Fitting a nanobody to a charged helical surface of an ABM domain

A surface rich in charged side chains is comfortable in water, and a binder that covers it must repay the solvation it takes away. The ABM domain-containing protein from Leifsonia shinshuensis posed this problem at a site of helices and loops, where acids and arginines lay among small nonpolar side chains.

The target sequence was: MSVIVVMKVPVDVDVFMRTLTERADEYERMQALAQAAGGRSHRYATGDGSGFLIDEWTSVDAFKGFFRRDDVVAFMASVGVDTDAERLILIGDAIDSPDRYDLNPAPATARLATTAAPGGASTAP

The starting nanobody was: QVQLQESGGGLVQPGGSLRLSCAASGSSVSSSYIGWYRQPPGKQREWVATITKKGRKLYADSVKGRFAISRDNAKNTVYLQMNDLKPEDTAVYYCNAYGSGQLSWGQGTQVTVSS

This is the structural model for those sequences.
């Protein structure tokens, strides 16, 4: 059973956003490390001086183990995350449902290309 | 604008020691995260050590127990003490800093570990 994780941390949003472009190779390396450690999906959001990640992981232990690594903590700090602050972590078991869908699947010619198009969001699970 | 200057690199024999310095100038970095990185010959730059704003020290597995990072806030300087140096530690070492909406890199200092 996989888990869904939402982690909210304080972040210098301007630094973080710049690093997504200027240091993309480092994010790609971090992605590879996460996938090898049991990360199954990953995305960011920002709001009110905080960064969010919304992930799926193979287990709680895999998530916790990855985010305890010194290299991961150092990377987060270097892109503007306040790694010394308390963070909010919400974890739940991933479940299936009839209305589950993914707006942006990971194919080479994604339905992503229809983002300017009509109802990119599916009306059916 | 924060400017960073590395120093302390050089040629050293295996098992030797060096201390690198990363001096900041131009403006205050009193609440910055400071990291050390290195670029071995023909390889991508890799993370070595970081000191956080509250003084937490983080190390890559390859240098744990051999390297020690420290900070002197009064001198606006971060140090990397490198002990028991090995040929694979040969690289250009860079420091960086981020804080107050800025990400800054130094110019680098060469460390060569050779017999």

All structures and binding effects described here came from computational prediction, with none measured at the bench. Residues are numbered sequentially along each chain, without an antibody numbering scheme.

In the starting model, the binder's framework W47 and CDR2 residue L58 rested on the target helix around D70 and A74, and framework K64 formed a salt bridge with that aspartate. Binder Y33, T52 and K54 met the acidic target loop from D82 to D84, while CDR3 reached target R18, R23 and G80. Every swap was made in the binder. Each mutant was compared with the parent sequence, the best design so far, and its swaps were carried forward only if it improved on that parent.

The mutant R56→N + L58→V + Y98→V was predicted to bind about as well as the parent sequence. In CDR2, N56 gained a hydrogen bond to target D84, but the shorter V58 lost target V73 and A74. In CDR3, V98 lay against target S78 instead of G80. Gains and losses may have cancelled.

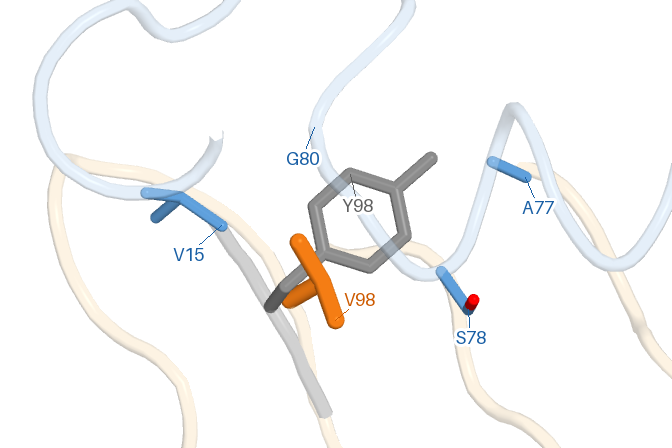
Y98→V is overlaid in the new pose near target V15, A77, S78 and G80, with the old side chain gray, the new one orange and target residues blue. The close-ups each come from a single predicted structure, whose polar contacts are dashed; the text goes by what most predictions agree on, which may be fewer bonds.

With T52→H + R56→W + Q102→Y, predicted binding was far worse. T52 had hydrogen-bonded to target D84, while R56 and Q102 had only grazed the surface. The mutant could not be placed reliably, so crowding of the acidic loop by the new CDR2 rings remained a conjecture.

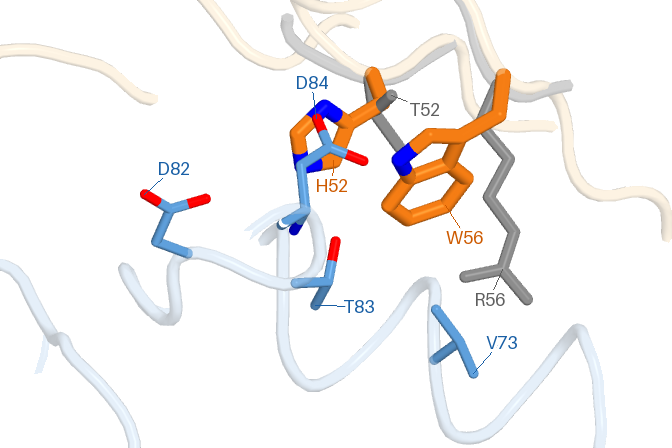
R56→W and T52→H are laid onto the earlier pose beside target V73, D82, T83 and D84.

K53→N + K54→R + G101→H left predicted binding essentially unchanged. R54 formed a salt bridge with target D82, a natural pairing for arginine, and position 53 stayed marginal. In possible compensation, CDR3 position 101 lost its backbone hydrogen bond to target R18.

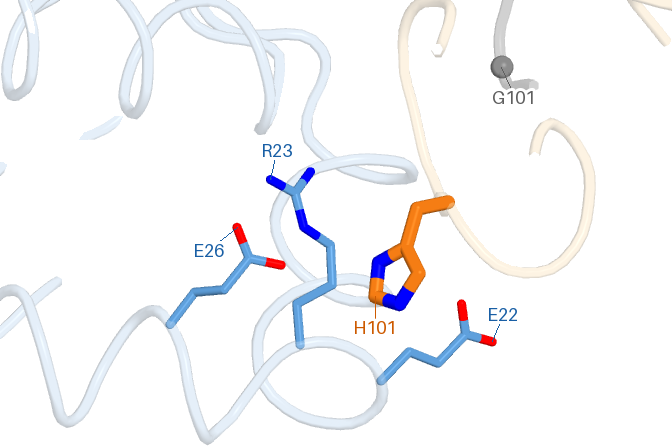
G101→H is overlaid in the new pose near target E22, R23 and E26.

The single swap L58→P was predicted to bind far worse. Leucine had covered target D70, V73 and A74, and with proline no dependable arrangement emerged. Proline has less reach, lacks a backbone NH and restricts the chain, so it may have distorted the end of CDR2 in a way the earlier valine did not.

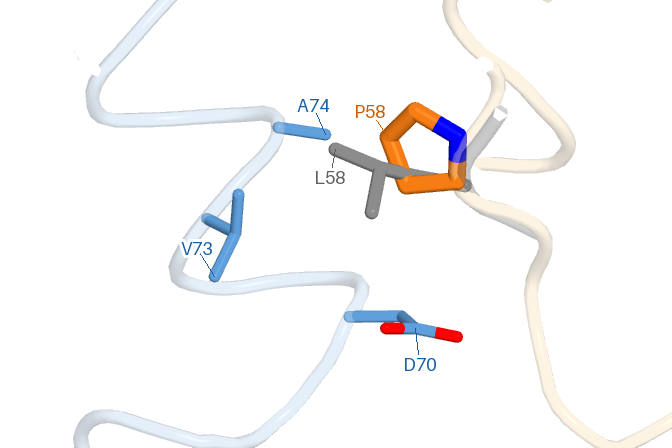
L58→P is shown with target D70, V73 and A74.

The mutant Y98→N was predicted to bind better, and it became the parent sequence. Tyrosine had leaned on target G80, whereas asparagine touched target V15 and hydrogen-bonded to the backbone of A77 and S78. A helix end leaves carbonyl groups without partners, which probably suited a short amide. Binder Y37 also gained hydrogen bonds to target R23 and S78, although CDR3 gave up contacts with target R18 and R23.

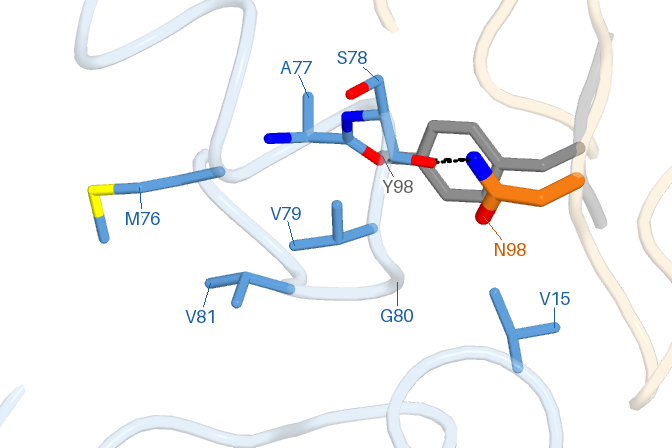
Y98→N is shown with target V15 and the stretch from M76 to V81.

G101→A made no appreciable difference to predicted binding. In the new parent, the glycine backbone had hydrogen-bonded to target D12. Alanine instead lay against target R18 in a shifted pose, apparently an even exchange.

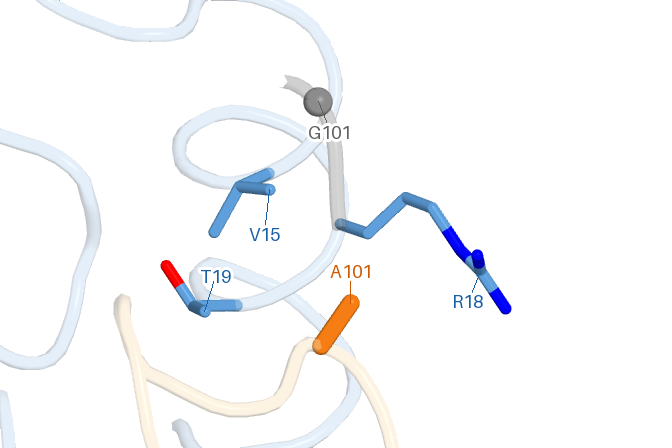
G101→A is overlaid in the new pose near target V15, R18 and T19.

For K53→Y + Y59→I + G101→H, predicted binding stayed level with the parent sequence. Y53 engaged target D82 and D84, where lysine had made little contact, and the I59 backbone bonded to target D70. H101, however, lost the bond to target D12. A richer CDR2 interface brought no net benefit here.

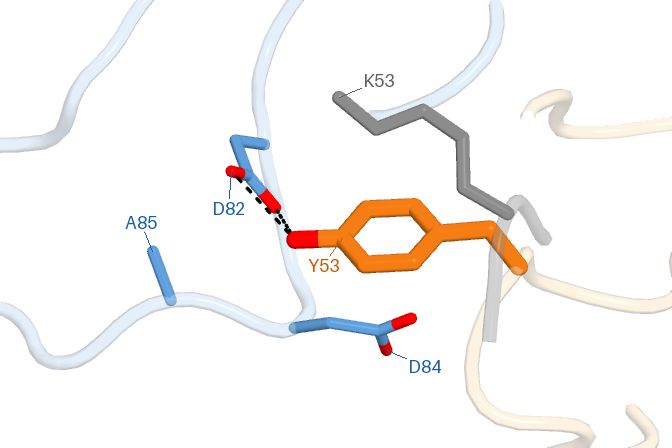
K53→Y is shown with target D82, D84 and A85.

The combination K53→R + S100→H + G101→L was predicted to bind worse. R53 made a salt bridge with target D82, but positions 100 and 101 lost their backbone hydrogen bonds to target D12 and the pose moved. The larger CDR3 side chains found almost nothing in return, which may have outweighed the new charge pair.

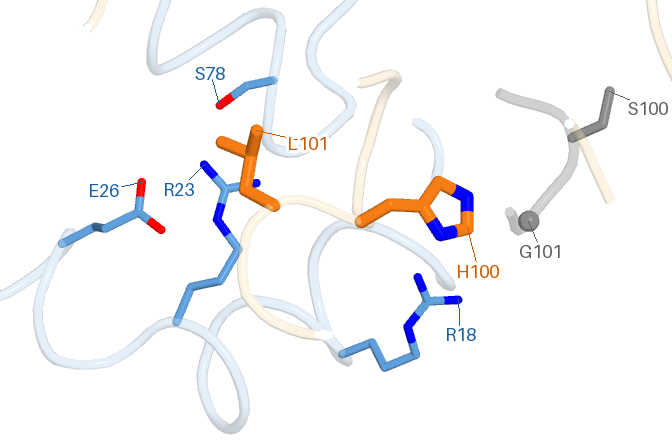
G101→L and S100→H are overlaid in the new pose near target R18, R23, E26 and S78.

On its own, K54→R made predicted binding far worse. Arginine kept lysine's packing and backbone hydrogen bond with target D84. Binder Y37 lost its hydrogen bonds and N98 its contact with target V15, but the same losses had been harmless in other mutants. The contacts did not explain the drop, and the swap had been tolerated in combination on the starting sequence.

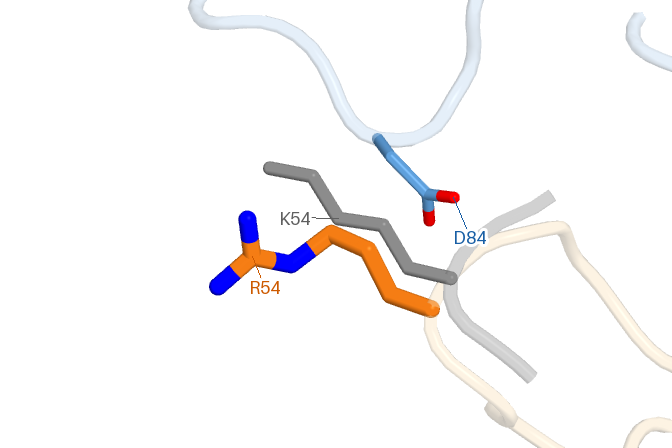
K54→R is shown beside target D84.

The CDR1 swap S28→T was predicted to bind much like its parent. Neither serine nor threonine made lasting contact with the target, so the added methyl group had no evident partner.

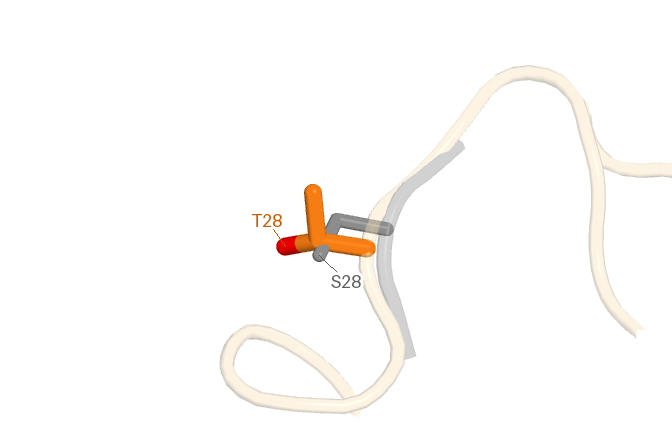
S28→T is shown with no target residue near enough to draw.

After Y33→R, predicted binding was about the same. The CDR1 tyrosine had hydrogen-bonded to target D82 and the backbone of T83. Arginine formed no salt bridge with that acidic loop and lay along target A77 and S78, suggesting that the tyrosine's polar contacts were dispensable in this parent.

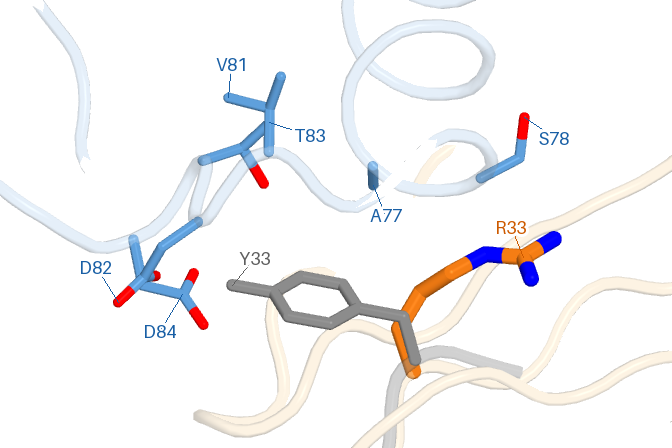
Y33→R is shown with target A77, S78 and V81 to D84.

S100→D was neutral for predicted binding. The serine backbone had bonded to target D12, which aspartate only brushed. Like charges may have kept the acids apart, though at no visible cost.

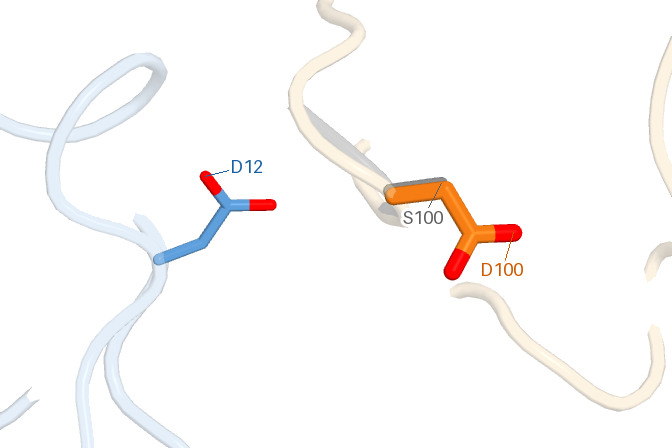
S100→D is shown beside target D12.

The mutant Y33→V + K54→G + Q102→L was predicted to bind neither better nor worse. Valine preserved the contact with target A77, and glycine kept the backbone hydrogen bond to target D84, an interaction that needs no side chain. Position 102 went from slight contact to none that persisted.

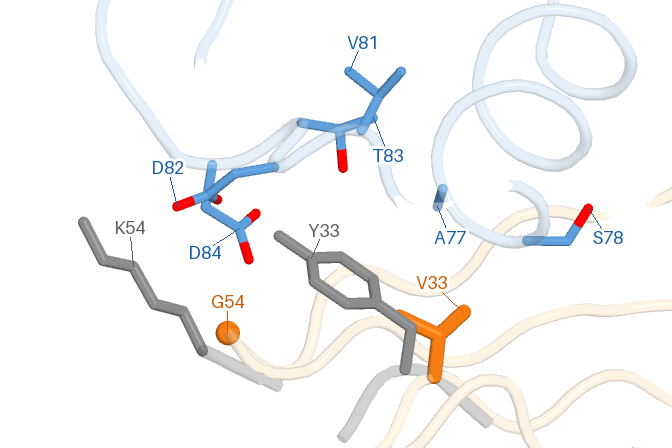
Y33→V and K54→G are shown with target A77, S78 and V81 to D84.

With K57→L + S100→N + L103→H, the nanobody was predicted to bind better, and all three swaps entered the parent sequence. Leucine 103 had only skimmed the target, whereas histidine settled against target S78 and hydrogen-bonded to its backbone. L57 and N100 made only glancing contacts. The pose shifted, adding hydrogen bonds from binder Y33, K53 and K54 to the acidic loop. A ring able both to pack and to hydrogen-bond was a plausible contributor, but no mutant isolated it.

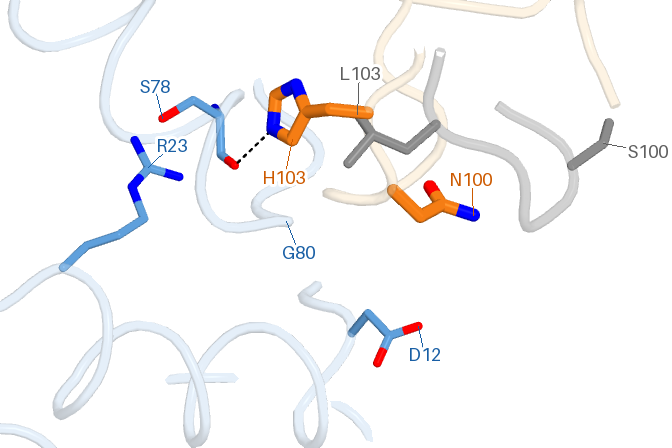
L103→H and S100→N are overlaid in the new pose near target D12, R23, S78 and G80.

Y33→L + R56→K + L57→V was predicted to bind worse. Leucine sat on target A77 and S78 but could not reproduce tyrosine's hydrogen bonds to the acidic loop, and K56 largely withdrew from target V73. As the pose moved, binder T52, K53 and K54 lost hydrogen bonds to target D84. This broad release of the loop may have mattered more than any single side chain.

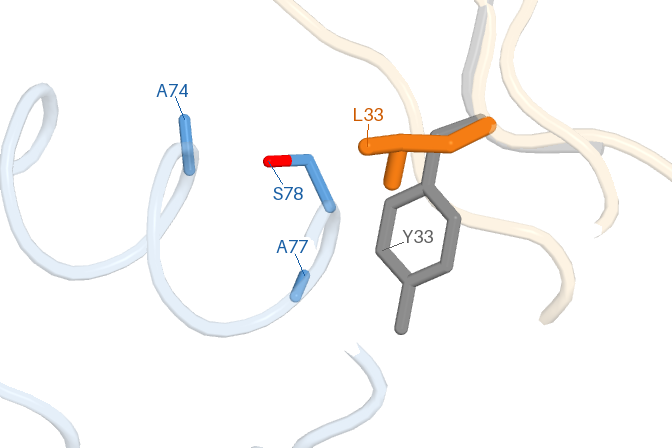
Y33→L is overlaid in the new pose near target A74, A77 and S78.

For Y33→V + N98→Y + Q102→E, the prediction was far worse binding. V33 retained only target A77, and E102 found no stable partner. Y98 pressed against target V15, S78 and V79 but lacked asparagine's bond to the A77 backbone, while binder H103 lost its bond to target S78. Since V33 had been tolerated before, position 98 was the likelier cause.

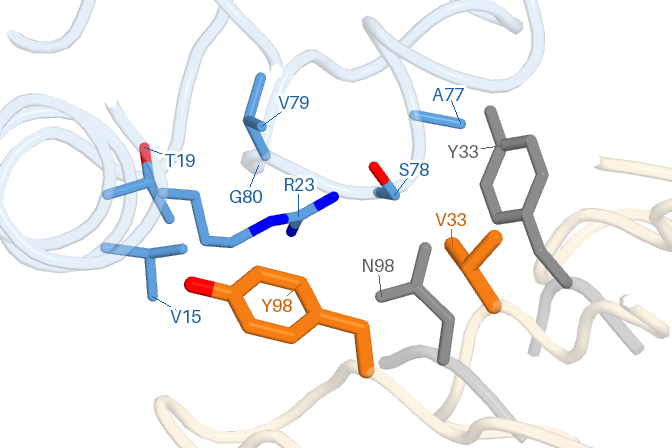
N98→Y and Y33→V are shown with target V15, T19, R23 and A77 to G80.

The CDR1 mutant S28→T + Y33→V + I34→V was predicted to bind better and took over as the parent sequence. T28 and V34 stayed clear of the target, and V33 kept target A77 while giving up the acidic loop. In the adjusted pose, N98 regained target V15 and the S78 backbone, G101 bonded again to target D12, and H103 lay against target V15, T19 and R23, hydrogen-bonding to the arginine. A slimmer CDR1 may have let CDR3 seat more favorably, although the credit belonged to the swaps jointly.

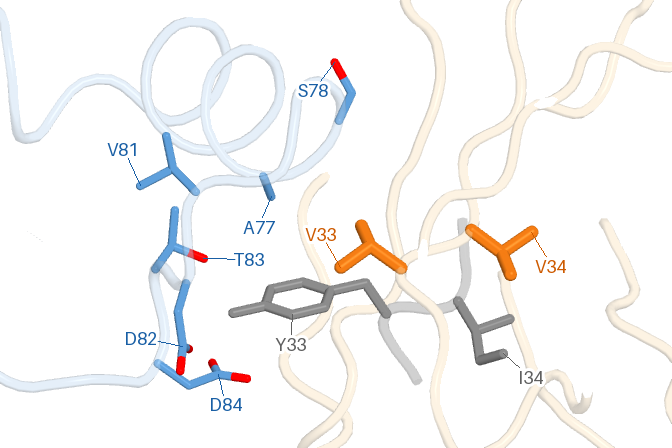
Y33→V and I34→V are shown with target A77, S78 and V81 to D84.

Y59→R + G101→V + H103→F gave far worse predicted binding. The R59 backbone bonded to target D70, and V101 traded the bond to target D12 for packing against V15 and R18. Phenylalanine still touched target T19 and R23 but had no ring nitrogen for a hydrogen bond. Binder N98 and W105 also lost contacts, suggesting that the nonpolar replacements unsettled CDR3 as a whole.

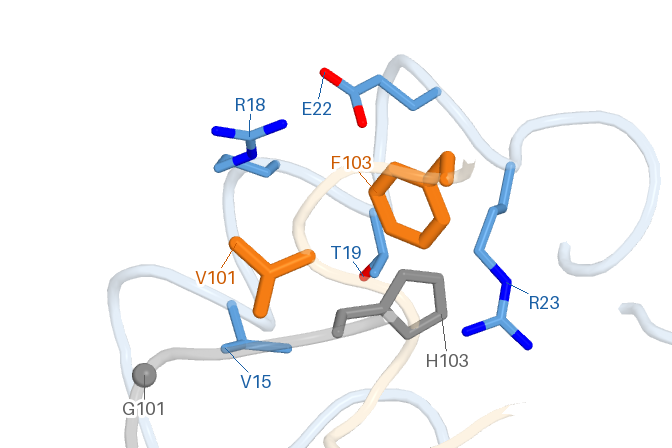
H103→F and G101→V are overlaid in the new pose near target V15, R18, T19, E22 and R23.

N98→Y alone was predicted to bind far worse. Tyrosine lay against target V15 and S78, but the hydrogen bonds to the target backbone at A77 and S78 disappeared. Binder G101 also let go of target D12, and H103 of target V15 and T19. The large ring probably both removed a polar anchor and displaced its neighbors.

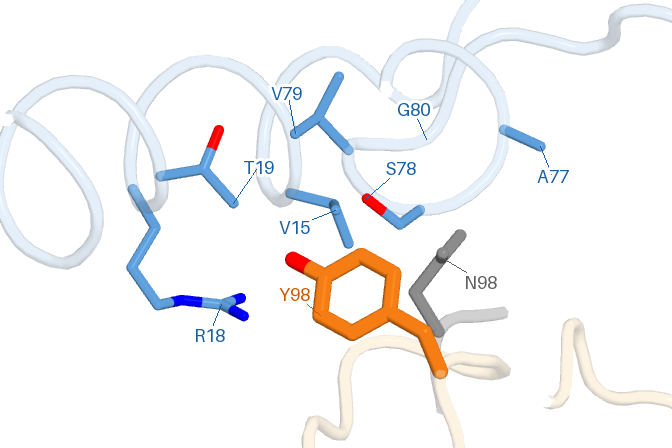
N98→Y is shown with target V15, R18, T19 and A77 to G80.

The best design overall carried S28→T + Y33→V + I34→V + K57→L + Y98→N + S100→N + L103→H. It was predicted to bind far better than the starting nanobody, with a confidently modelled interface.

Its sequence was: QVQLQESGGGLVQPGGSLRLSCAASGSTVSSSVVGWYRQPPGKQREWVATITKKGRLLYADSVKGRFAISRDNAKNTVYLQMNDLKPEDTAVYYCNANGNGQHSWGQGTQVTVSS

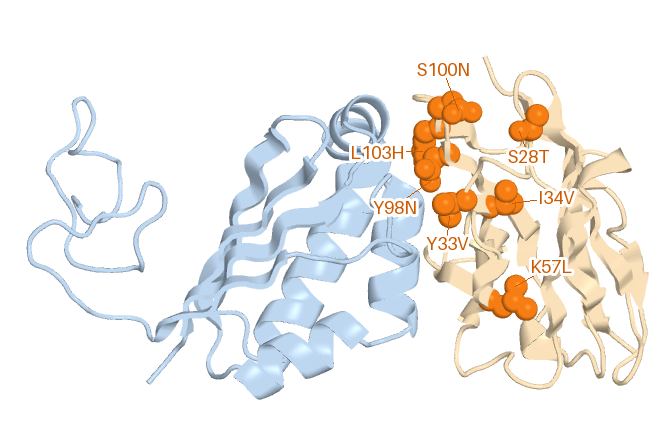
The whole final complex is shown with the target pale blue, the binder pale orange and the side chains that differ from the start as orange spheres.

The predictions favored compact hydrogen-bonding side chains in CDR3. The clearest case was binder N98, which met the target backbone at A77 and S78 and was supported by single swaps in both directions. Histidine at 103, against target V15, T19 and R23, was supported only in combinations. Glycine at 101 offered its backbone to target D12, though alanine did as well overall, and valine at 33 sufficed to cover target A77.

Around this center, the modelled interface relied on the nonpolar bulk of binder W47 and L58 against the target helix near A74, and on hydrogen bonds from T52 and the K54 backbone to target D84. In the framework, K64 and R45 paired with target D70 and E26, Q44 bonded to target R29, and W105 lay against target R23. The predictions disfavored tyrosine at binder position 98, proline at 58 and, in one parent, arginine at 54. They also disfavored combinations that put rings at 52 and 56 or branched nonpolar side chains at 101. Mutants with added salt bridges to the acidic loop brought no predicted gain, so satisfying the target's exposed backbone appeared more useful than adding opposite charge.